Student: Here is an 89-residue minibinder against archaemetzincin from Pyrodictiaceae, possibly just one domain of that protein. How does the design sit?

Target: MYRIGVIYRIGSTDDEIIEQLAKTLSSVFENMEFYIGPTLQPPLEAYDWSRRQYRSELILEMLKRASRPQTLVLGVASVDAYADALNFVFGEAVLGGGVAVVYTRRLDPRFYGGSWNEELFFERLLKESMHELGHAIGLEHCAYPCVMSFSNSIVEVDAKQAAFCTTCVRKLASIGIRINQRYHIKN

Starting design: MVRIRDGNEVDDERDEFLKEVKELGVDPEELREILEGKGDPEEKARKIVKNPKLRKVFKELAKDPDFQETPLYKALRKLIKELLKEENQ

Predicted complex (target, then binder):
């Protein structure tokens, strides 16, 4: 059972945003405490110059080396990434393996031609962090508007809730993980 | 299962950069070895700075904020700064 989470900043996301994420995730997962690990750099070997993107597999492999038994690992990487044949990913996780990563380049409103908006960026980061951590714990995809719903685009990320549906909450409870009621989907 | 999202297709930006690399006279395979091969970022930075064609390629690549996150970018910034100090002496 997971009791501790560690957030690794990969790159240059603001310290205050990482601190806020750790506090918020500790509130989401009531019987867990999230700490901030050392700042990491994206490995040069993961940078695919022809795509100007990072290979998510190699970043996830770096995070696997940092993992410890019963410790949940979340990387927060200020880059754009892809996996396999996909054009990009918002994140990736080892299903039930306790390791996840979220890529923030496409969560930044400026990627889409807007102005910096910290509140919107954080909301997106929280949703994708909850989503990938859900996978790392063992949850599979679920239906909209659950945070575990599959999202193809930033519009779908923005439309879903930073909240787990009743089914996901029950699955998490069955393995000893309690979700704060604030982060349950209201029916 | 790992969350993987089907996004947009990779657009022509990649093809545009490859064309620019070739127009500058840089072998794409040599560029690939520098970026993807093993090696110390500082040593790679020295190799880049000594080659005028590679300098031009990496000047364009340095505009990419995701390249700016790499240890190679940081090594290049440091080396160029030191070379400018030596030139002024």
């Amino acid at each position: 059972m997971y009791r501790i989470g560690v957030i690794y900043r990969i790159g240059s996301t603001d310290d205050e945003i990482i601190e806020q994420l750790a506090k918020t995730l500790s509130s989401v997962f009531e019987n867990m405490e999230f700490y901030i690990g050392p700042t990491l750099q994206p490995p040069l070997e993961a940078y695919d110059w022809s795509r100007r993107q990072y290979r998510s597999e190699l970043i996830l492999e770096m995070l696997k080396r940092a993992s410890r038994p019963q410790t949940l690992v979340l990387g927060v990487a200020s880059v754009d990434a892809y996996a396999d044949a996909l054009n990009f990913v918002f994140g990736e996780a080892v299903l039930g393996g306790g390791v996840a990563v979220v890529y923030t380049r496409r969560l930044d409103p400026r990627f889409y031609g807007g102005s910096w908006n910290e509140e919107l960026f954080f909301e997106r980061l929280l949703k994708e962090s909850m989503h990938e951590l859900g996978h790392a714990i063992g949850l599979e995809h679920c239906a909209y508007p659950c945070v575990m719903s599959f999202s193809n685009s930033i519009v779908e990320v923005d439309a879903k809730q930073a909240a787990f549906c009743t089914t996901c909450v029950r699955k998490l409870a069955s393995i000893g993980i309690r979700i704060n009621q604030r982060y349950h989907i209201k029916n | 299962m790992v969350r993987i999202r089907d996004g947009n297709e990779v657009d022509d930006e990649r093809d545009e950069f490859l064309k620019e690399v070739k127009e500058l006279g840089v072998d794409p395979e040599e560029l690939r070895e520098i970026l993807e091969g093993k090696g110390d970022p500082e040593e790679k930075a020295r190799k880049i700075v000594k080659n005028p064609k590679l300098r031009k390629v990496f000047k364009e690549l340095a505009k990419d904020p995701d390249f700016q996150e790499t240890p190679l970018y940081k090594a290049l910034r440091k080396l160029i700064k030191e070379l400018l100090k030596e030139e002024n002496q």

Tutor: The structures and binding effects we discuss all come from computation, and none is an experimental finding. The binder's N-terminal loop lies along target Leu86, Phe90 and His131. Its Phe17, Leu18, Leu31 and Leu35 gather around target Trp49. Helix 5 and the residues flanking it cover target Leu44, Tyr47 and Val79, with polar links to Ser12, Ser78 and Arg105. We compare each variant with the incumbent, the best design so far.

Student: What happens on changing arginine 32 to lysine, in helix 2?

Tutor: Arg32 only grazes target Trp49. The substitution is predicted to be harmless, with no real gain. Lysine keeps both the charge and the faint contact, which probably explains the tie. The starting design remains the incumbent.

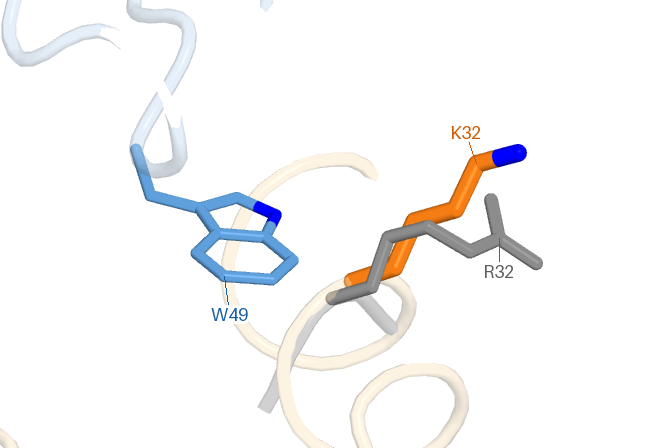
Arginine 32 to lysine beside target Trp49, with the old side chain gray, the new one orange and target residues blue. The close-ups each come from a single predicted structure, whose polar contacts are dashed; the discussion ignores those that don't recur across predictions.

Student: And glycine 7 to asparagine, in helix 1?

Tutor: Gly7 hydrogen-bonds through its backbone to target Asn87. This variant is predicted to bind better and becomes the incumbent. Asn7 merely brushes target Ala85, Leu86 and Asn87. Elsewhere, binder Glu36 gains a hydrogen bond to target Trp49, while binder Arg14 and Phe17 lose contact with target Arg51 and Arg52, respectively. These mixed changes do not clearly explain the gain.

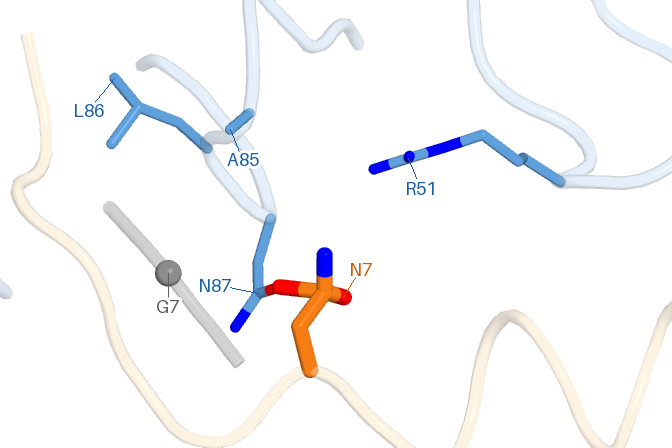
Glycine 7 to asparagine near target Ala85, Leu86 and Asn87, with the old binder overlaid on the new pose.

Student: What about glutamate 69 to lysine, in helix 5?

Tutor: Glu69 hydrogen-bonds to target Ser12 and Ser78 and rests against Pro42 and Val79. Computed binding goes down sharply, so the incumbent stays. The variant has no reliable pose from which to read contacts. Plausibly the serine hydroxyls need a hydrogen-bond acceptor, a role lysine's side chain cannot fill.

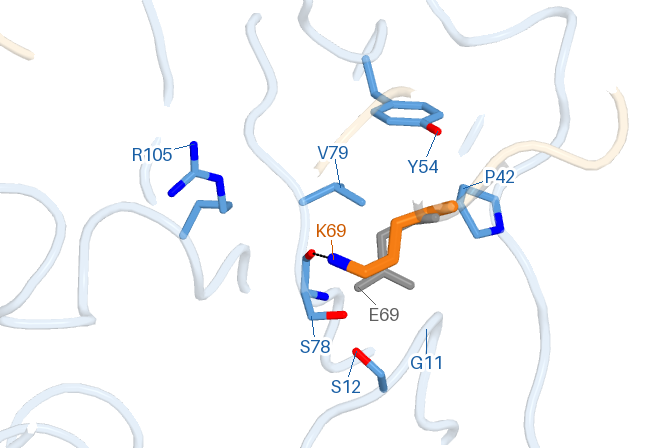
Glutamate 69 to lysine, with target Ser12, Pro42, Ser78 and Val79.

Student: Nearby, how does phenylalanine 67 to tryptophan fare?

Tutor: Phe67 lies against target Tyr47. The substitution is predicted to be harmful and is dropped. Trp67 still meets Tyr47, but binder Thr70 trades that residue for target Tyr54, and binder Asp64 loses target Arg52. The larger ring may be nudging its neighbours out of place.

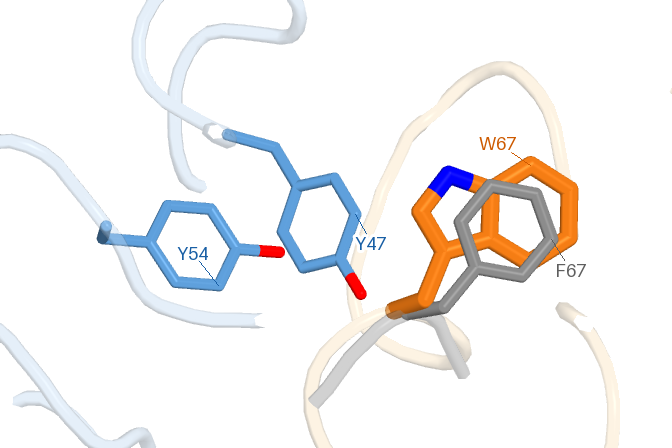
Phenylalanine 67 to tryptophan beside target Tyr47 and Tyr54.

Student: Back in helix 1, what does arginine 14 to tyrosine do?

Tutor: Arg14 touches target Ser50. Computed binding stays about level, and the incumbent is unchanged. Tyrosine touches Ser50 too, so that contact seems not to require a charge. Binder Glu36 loses its hydrogen bond to target Trp49, with little apparent cost.

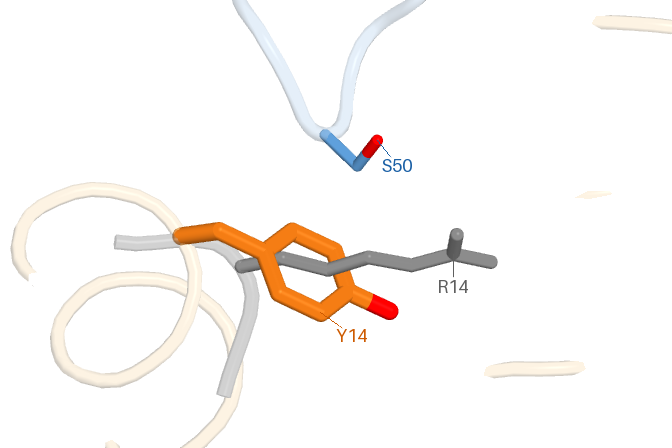
Arginine 14 to tyrosine beside target Ser50.

Student: Suppose we change glutamate 69 to glutamine.

Tutor: We again start from the glutamate bonded to target Ser12 and Ser78. The variant is predicted to bind worse, though less severely than with lysine, and is set aside. Its pose is uncertain. Glutamine has similar reach but no charge, which suggests that the carboxylate itself matters.

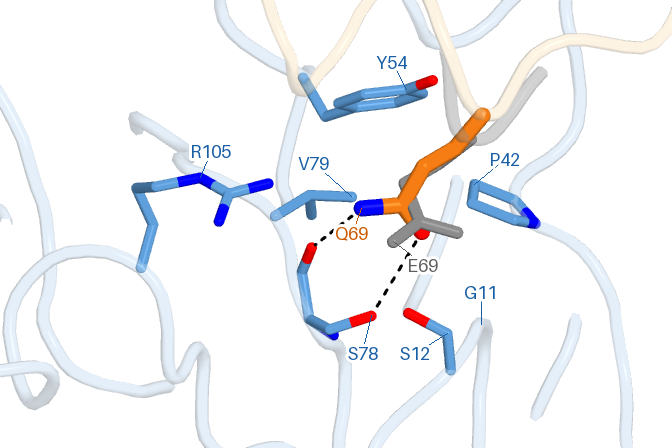
Glutamate 69 to glutamine, with target Ser12, Pro42, Ser78 and Val79.

Student: What comes of leucine 35 to methionine, in helix 2?

Tutor: Leu35 sits against target Trp49. The substitution is predicted to stabilize the complex, and it joins Asn7 in the new incumbent. Met35 reaches target Tyr47 as well as Trp49, while binder Arg32 settles against Trp49 and binder Val10 against target Asn87. A longer, flexible nonpolar side chain probably fills the space by these rings more fully.

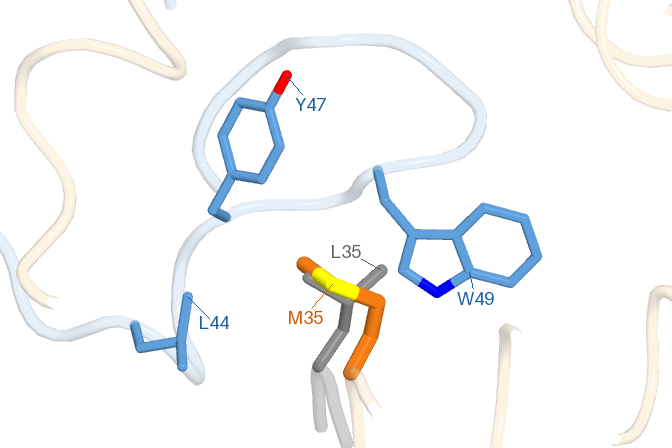
Leucine 35 to methionine, with target Leu44, Tyr47 and Trp49.

Student: And arginine 3 to asparagine, in the N-terminal loop?

Tutor: In the incumbent, Arg3 rests on target Asn152. The change is predicted to be tolerated, without benefit, so arginine stays. Asn3 makes no lasting contact with the target, implying that the original contact contributes little.

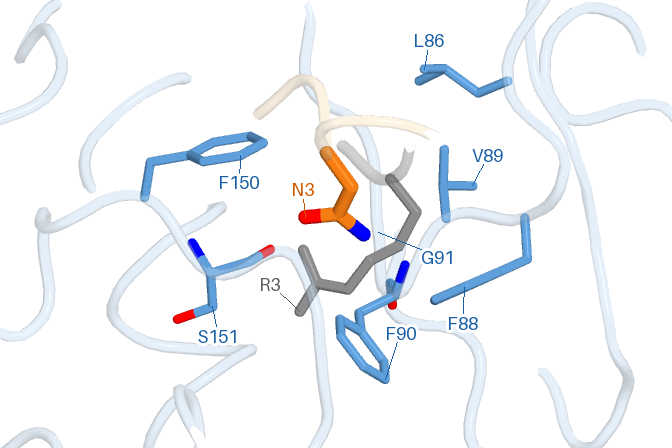
Arginine 3 to asparagine near target Phe88, Phe90 and Ser151.

Student: How about leucine 72 to phenylalanine, in helix 6?

Tutor: Leu72 meets target Leu44. Computed binding goes down, and we keep leucine. Phe72 reaches no additional partner, while binder Leu61 and Asp64 both lose target Arg52. The rigid ring may shift how the binder sits.

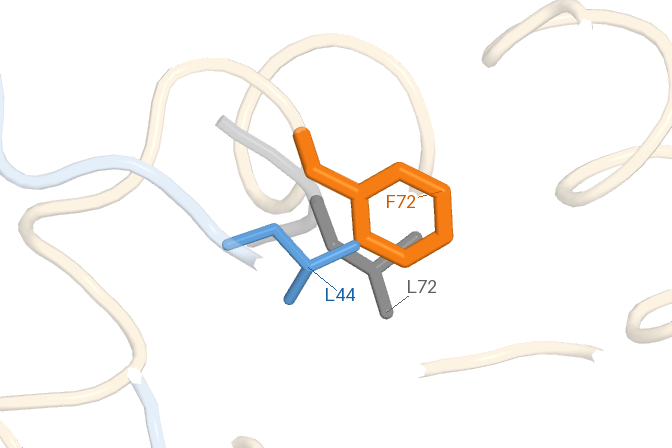
Leucine 72 to phenylalanine beside target Leu44.

Student: What of threonine 70 to phenylalanine, in the loop just before it?

Tutor: Thr70 nestles against target Leu44 and Tyr47. This is predicted to destabilize the complex and is not carried forward. Phe70 keeps both partners and adds a backbone hydrogen bond to target Tyr54, but binder Leu72 loses Leu44. Crowding is a plausible cause; added contacts do not guarantee a better fit.

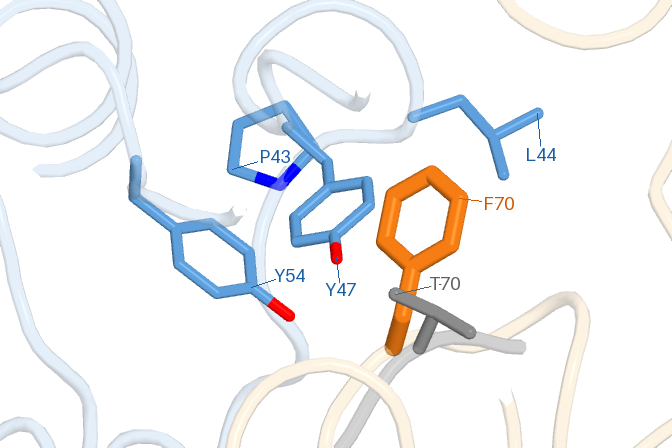
Threonine 70 to phenylalanine, with target Leu44, Tyr47 and Tyr54.

Student: What if we change arginine 3 to valine?

Tutor: Arg3 still lies against target Asn152. Predicted binding is essentially unchanged, and the incumbent holds. Valine instead contacts target Phe88 and Phe90. With charged, polar and nonpolar residues faring alike, this position seems undemanding.

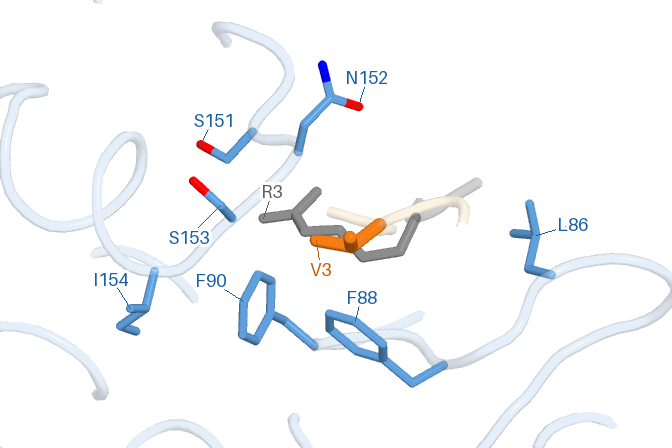
Arginine 3 to valine, with target Phe88, Phe90 and Asn152.

Student: And aspartate 66 to glutamate, in helix 5?

Tutor: Asp66 forms a salt bridge with target Arg105, and hydrogen bonds involving backbone atoms link it to target Tyr54 and Asp80. It also touches target Val79 and sits near Asp80's like charge. The substitution is predicted to be neutral, so aspartate stays. Glu66 preserves those bonds and reaches target Tyr47 and Arg52, while binder Pro65 loses Arg105. Either acid apparently does the job.

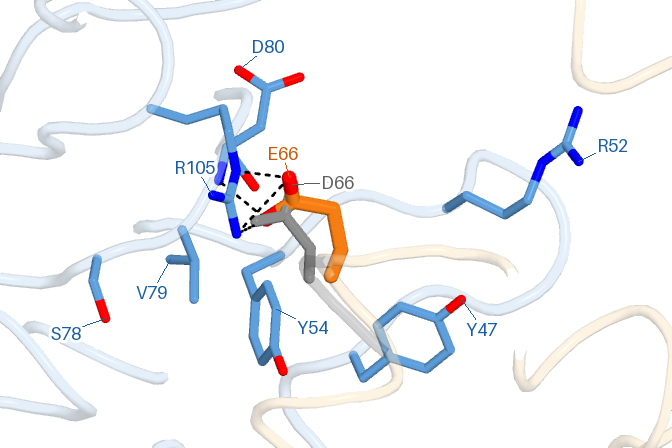
Aspartate 66 to glutamate, with target Tyr54, Val79, Asp80 and Arg105.

Student: Does valine 2 to isoleucine alter anything?

Tutor: Val2 now only skims target residues such as Leu86, Val89 and Phe150. The change is predicted to be harmless but no improvement, and is not kept. Ile2 finds no consistent partner, so the extra carbon probably has little to grip.

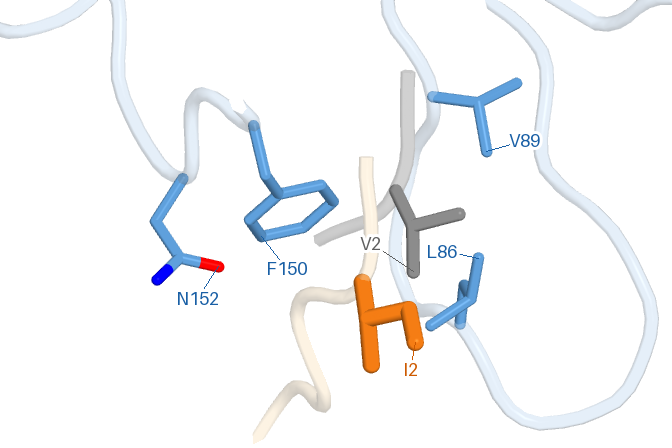
Valine 2 to isoleucine near target Leu86, Val89, Phe150 and Asn152.

Student: What about glutamate 69 to asparagine?

Tutor: Glu69 retains its bonds to target Ser12 and Ser78 and its contact with Val79 in the incumbent. The variant is predicted to bind far worse and is discarded. It cannot be placed with confidence. Asparagine gives up both charge and reach, which may be why it fares worse than glutamine.

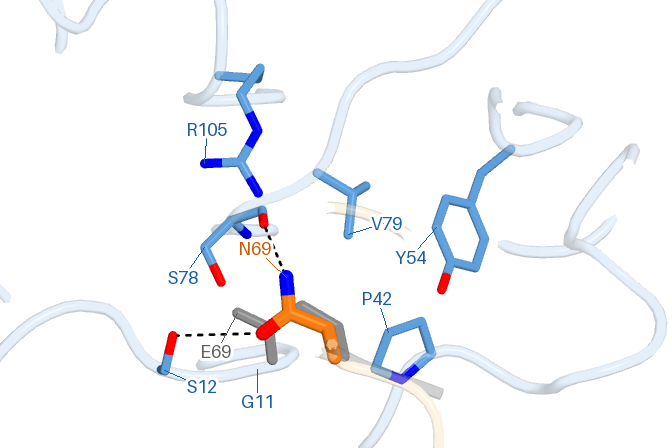
Glutamate 69 to asparagine, with target Ser12, Ser78 and Val79.

Student: And arginine 14 to glutamate?

Tutor: Arg14 here touches and hydrogen-bonds to target Ser50, close to the like charge of target Arg51. Computed binding hardly moves, leaving the incumbent in place. Although an acid might be expected to attract Arg51, Glu14 makes no persistent contact. Together with the tyrosine result, this suggests that position 14 matters little.

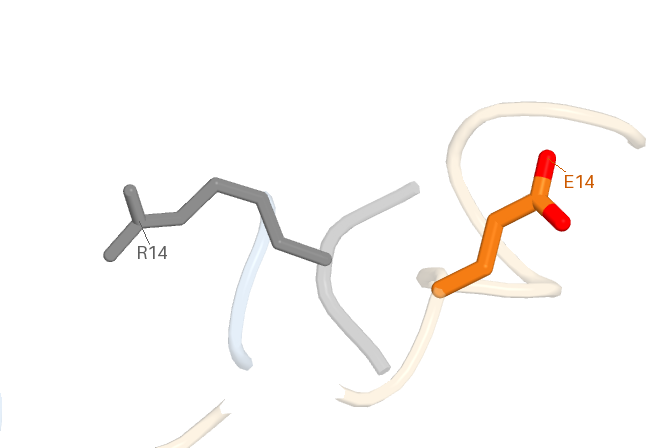
Arginine 14 to glutamate, with the old binder overlaid on the new pose and no target residue near enough to draw.

Student: How does methionine 35 to phenylalanine fare?

Tutor: Met35 lies against target Tyr47 and Trp49. The substitution is predicted to be advantageous, giving a new incumbent. Phe35 keeps both partners and adds target Leu44. Binder Pro28 and Leu61 come against Trp49 as binder Arg32 leaves it. From leucine to methionine to phenylalanine, this position covers more of the patch, and a broad aromatic ring likely suits that nonpolar surface.

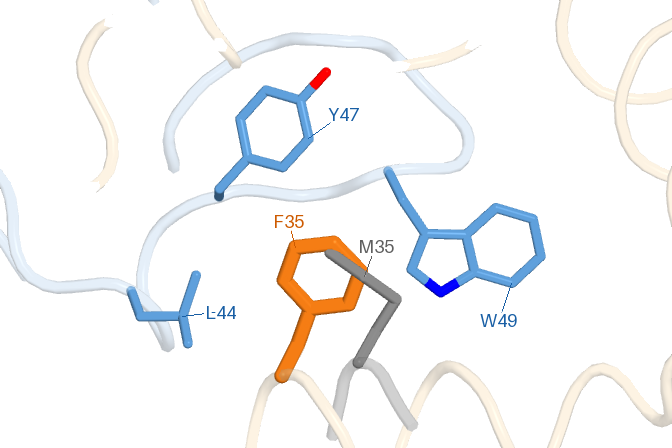
Methionine 35 to phenylalanine, with target Leu44, Tyr47 and Trp49.

Student: What happens with lysine 44 to phenylalanine, in helix 3?

Tutor: The binder's Lys44 makes only glancing contact with the target's Leu44. The substitution is predicted to be severely damaging and is rejected. Phe44 gains no stable contact, and binder Glu36 loses a salt bridge to target Arg55. The contacts do not readily explain so large a drop.

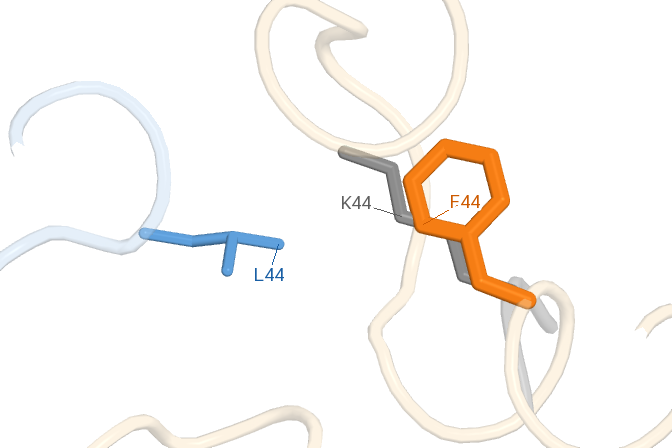
Binder lysine 44 to phenylalanine near target Leu44.

Student: Which design is best overall?

Tutor: The one carrying glycine 7 to asparagine and leucine 35 to phenylalanine, reached by way of methionine. It is predicted to bind far better than the starting design, with a confidently modelled interface.

Final design: MVRIRDNNEVDDERDEFLKEVKELGVDPEELREIFEGKGDPEEKARKIVKNPKLRKVFKELAKDPDFQETPLYKALRKLIKELLKEENQ

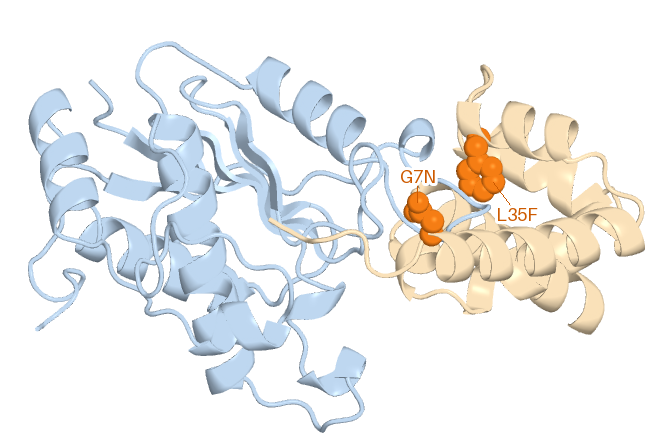
The whole final complex, with the target pale blue, the binder pale orange and side chains that differ from the start as orange spheres.

Student: So what does this target want from a binder?

Tutor: The predictions favor nonpolar cover over target Leu44, Tyr47 and Trp49. Phenylalanine is the best residue tried at binder position 35, touching that whole patch, while binder Phe17, Leu18, Pro28, Leu31 and Leu61 surround Trp49. They also favor glutamate at binder position 69, facing target Ser12 and Ser78, and accept either acid at 66, opposite target Arg105. Asparagine is preferred to glycine at binder position 7, for unclear reasons, whereas positions 2, 3, 14 and 32 tolerate the changes tried.

On these predictions, avoid replacing Glu69, putting phenylalanine in place of the binder's Lys44, or enlarging binder Phe67, Thr70 and Leu72. Extra bulk appears to pay at position 35, where it reaches more of the nonpolar patch, and to cost at 67, 70 and 72, where it seems to displace neighbours that already fit.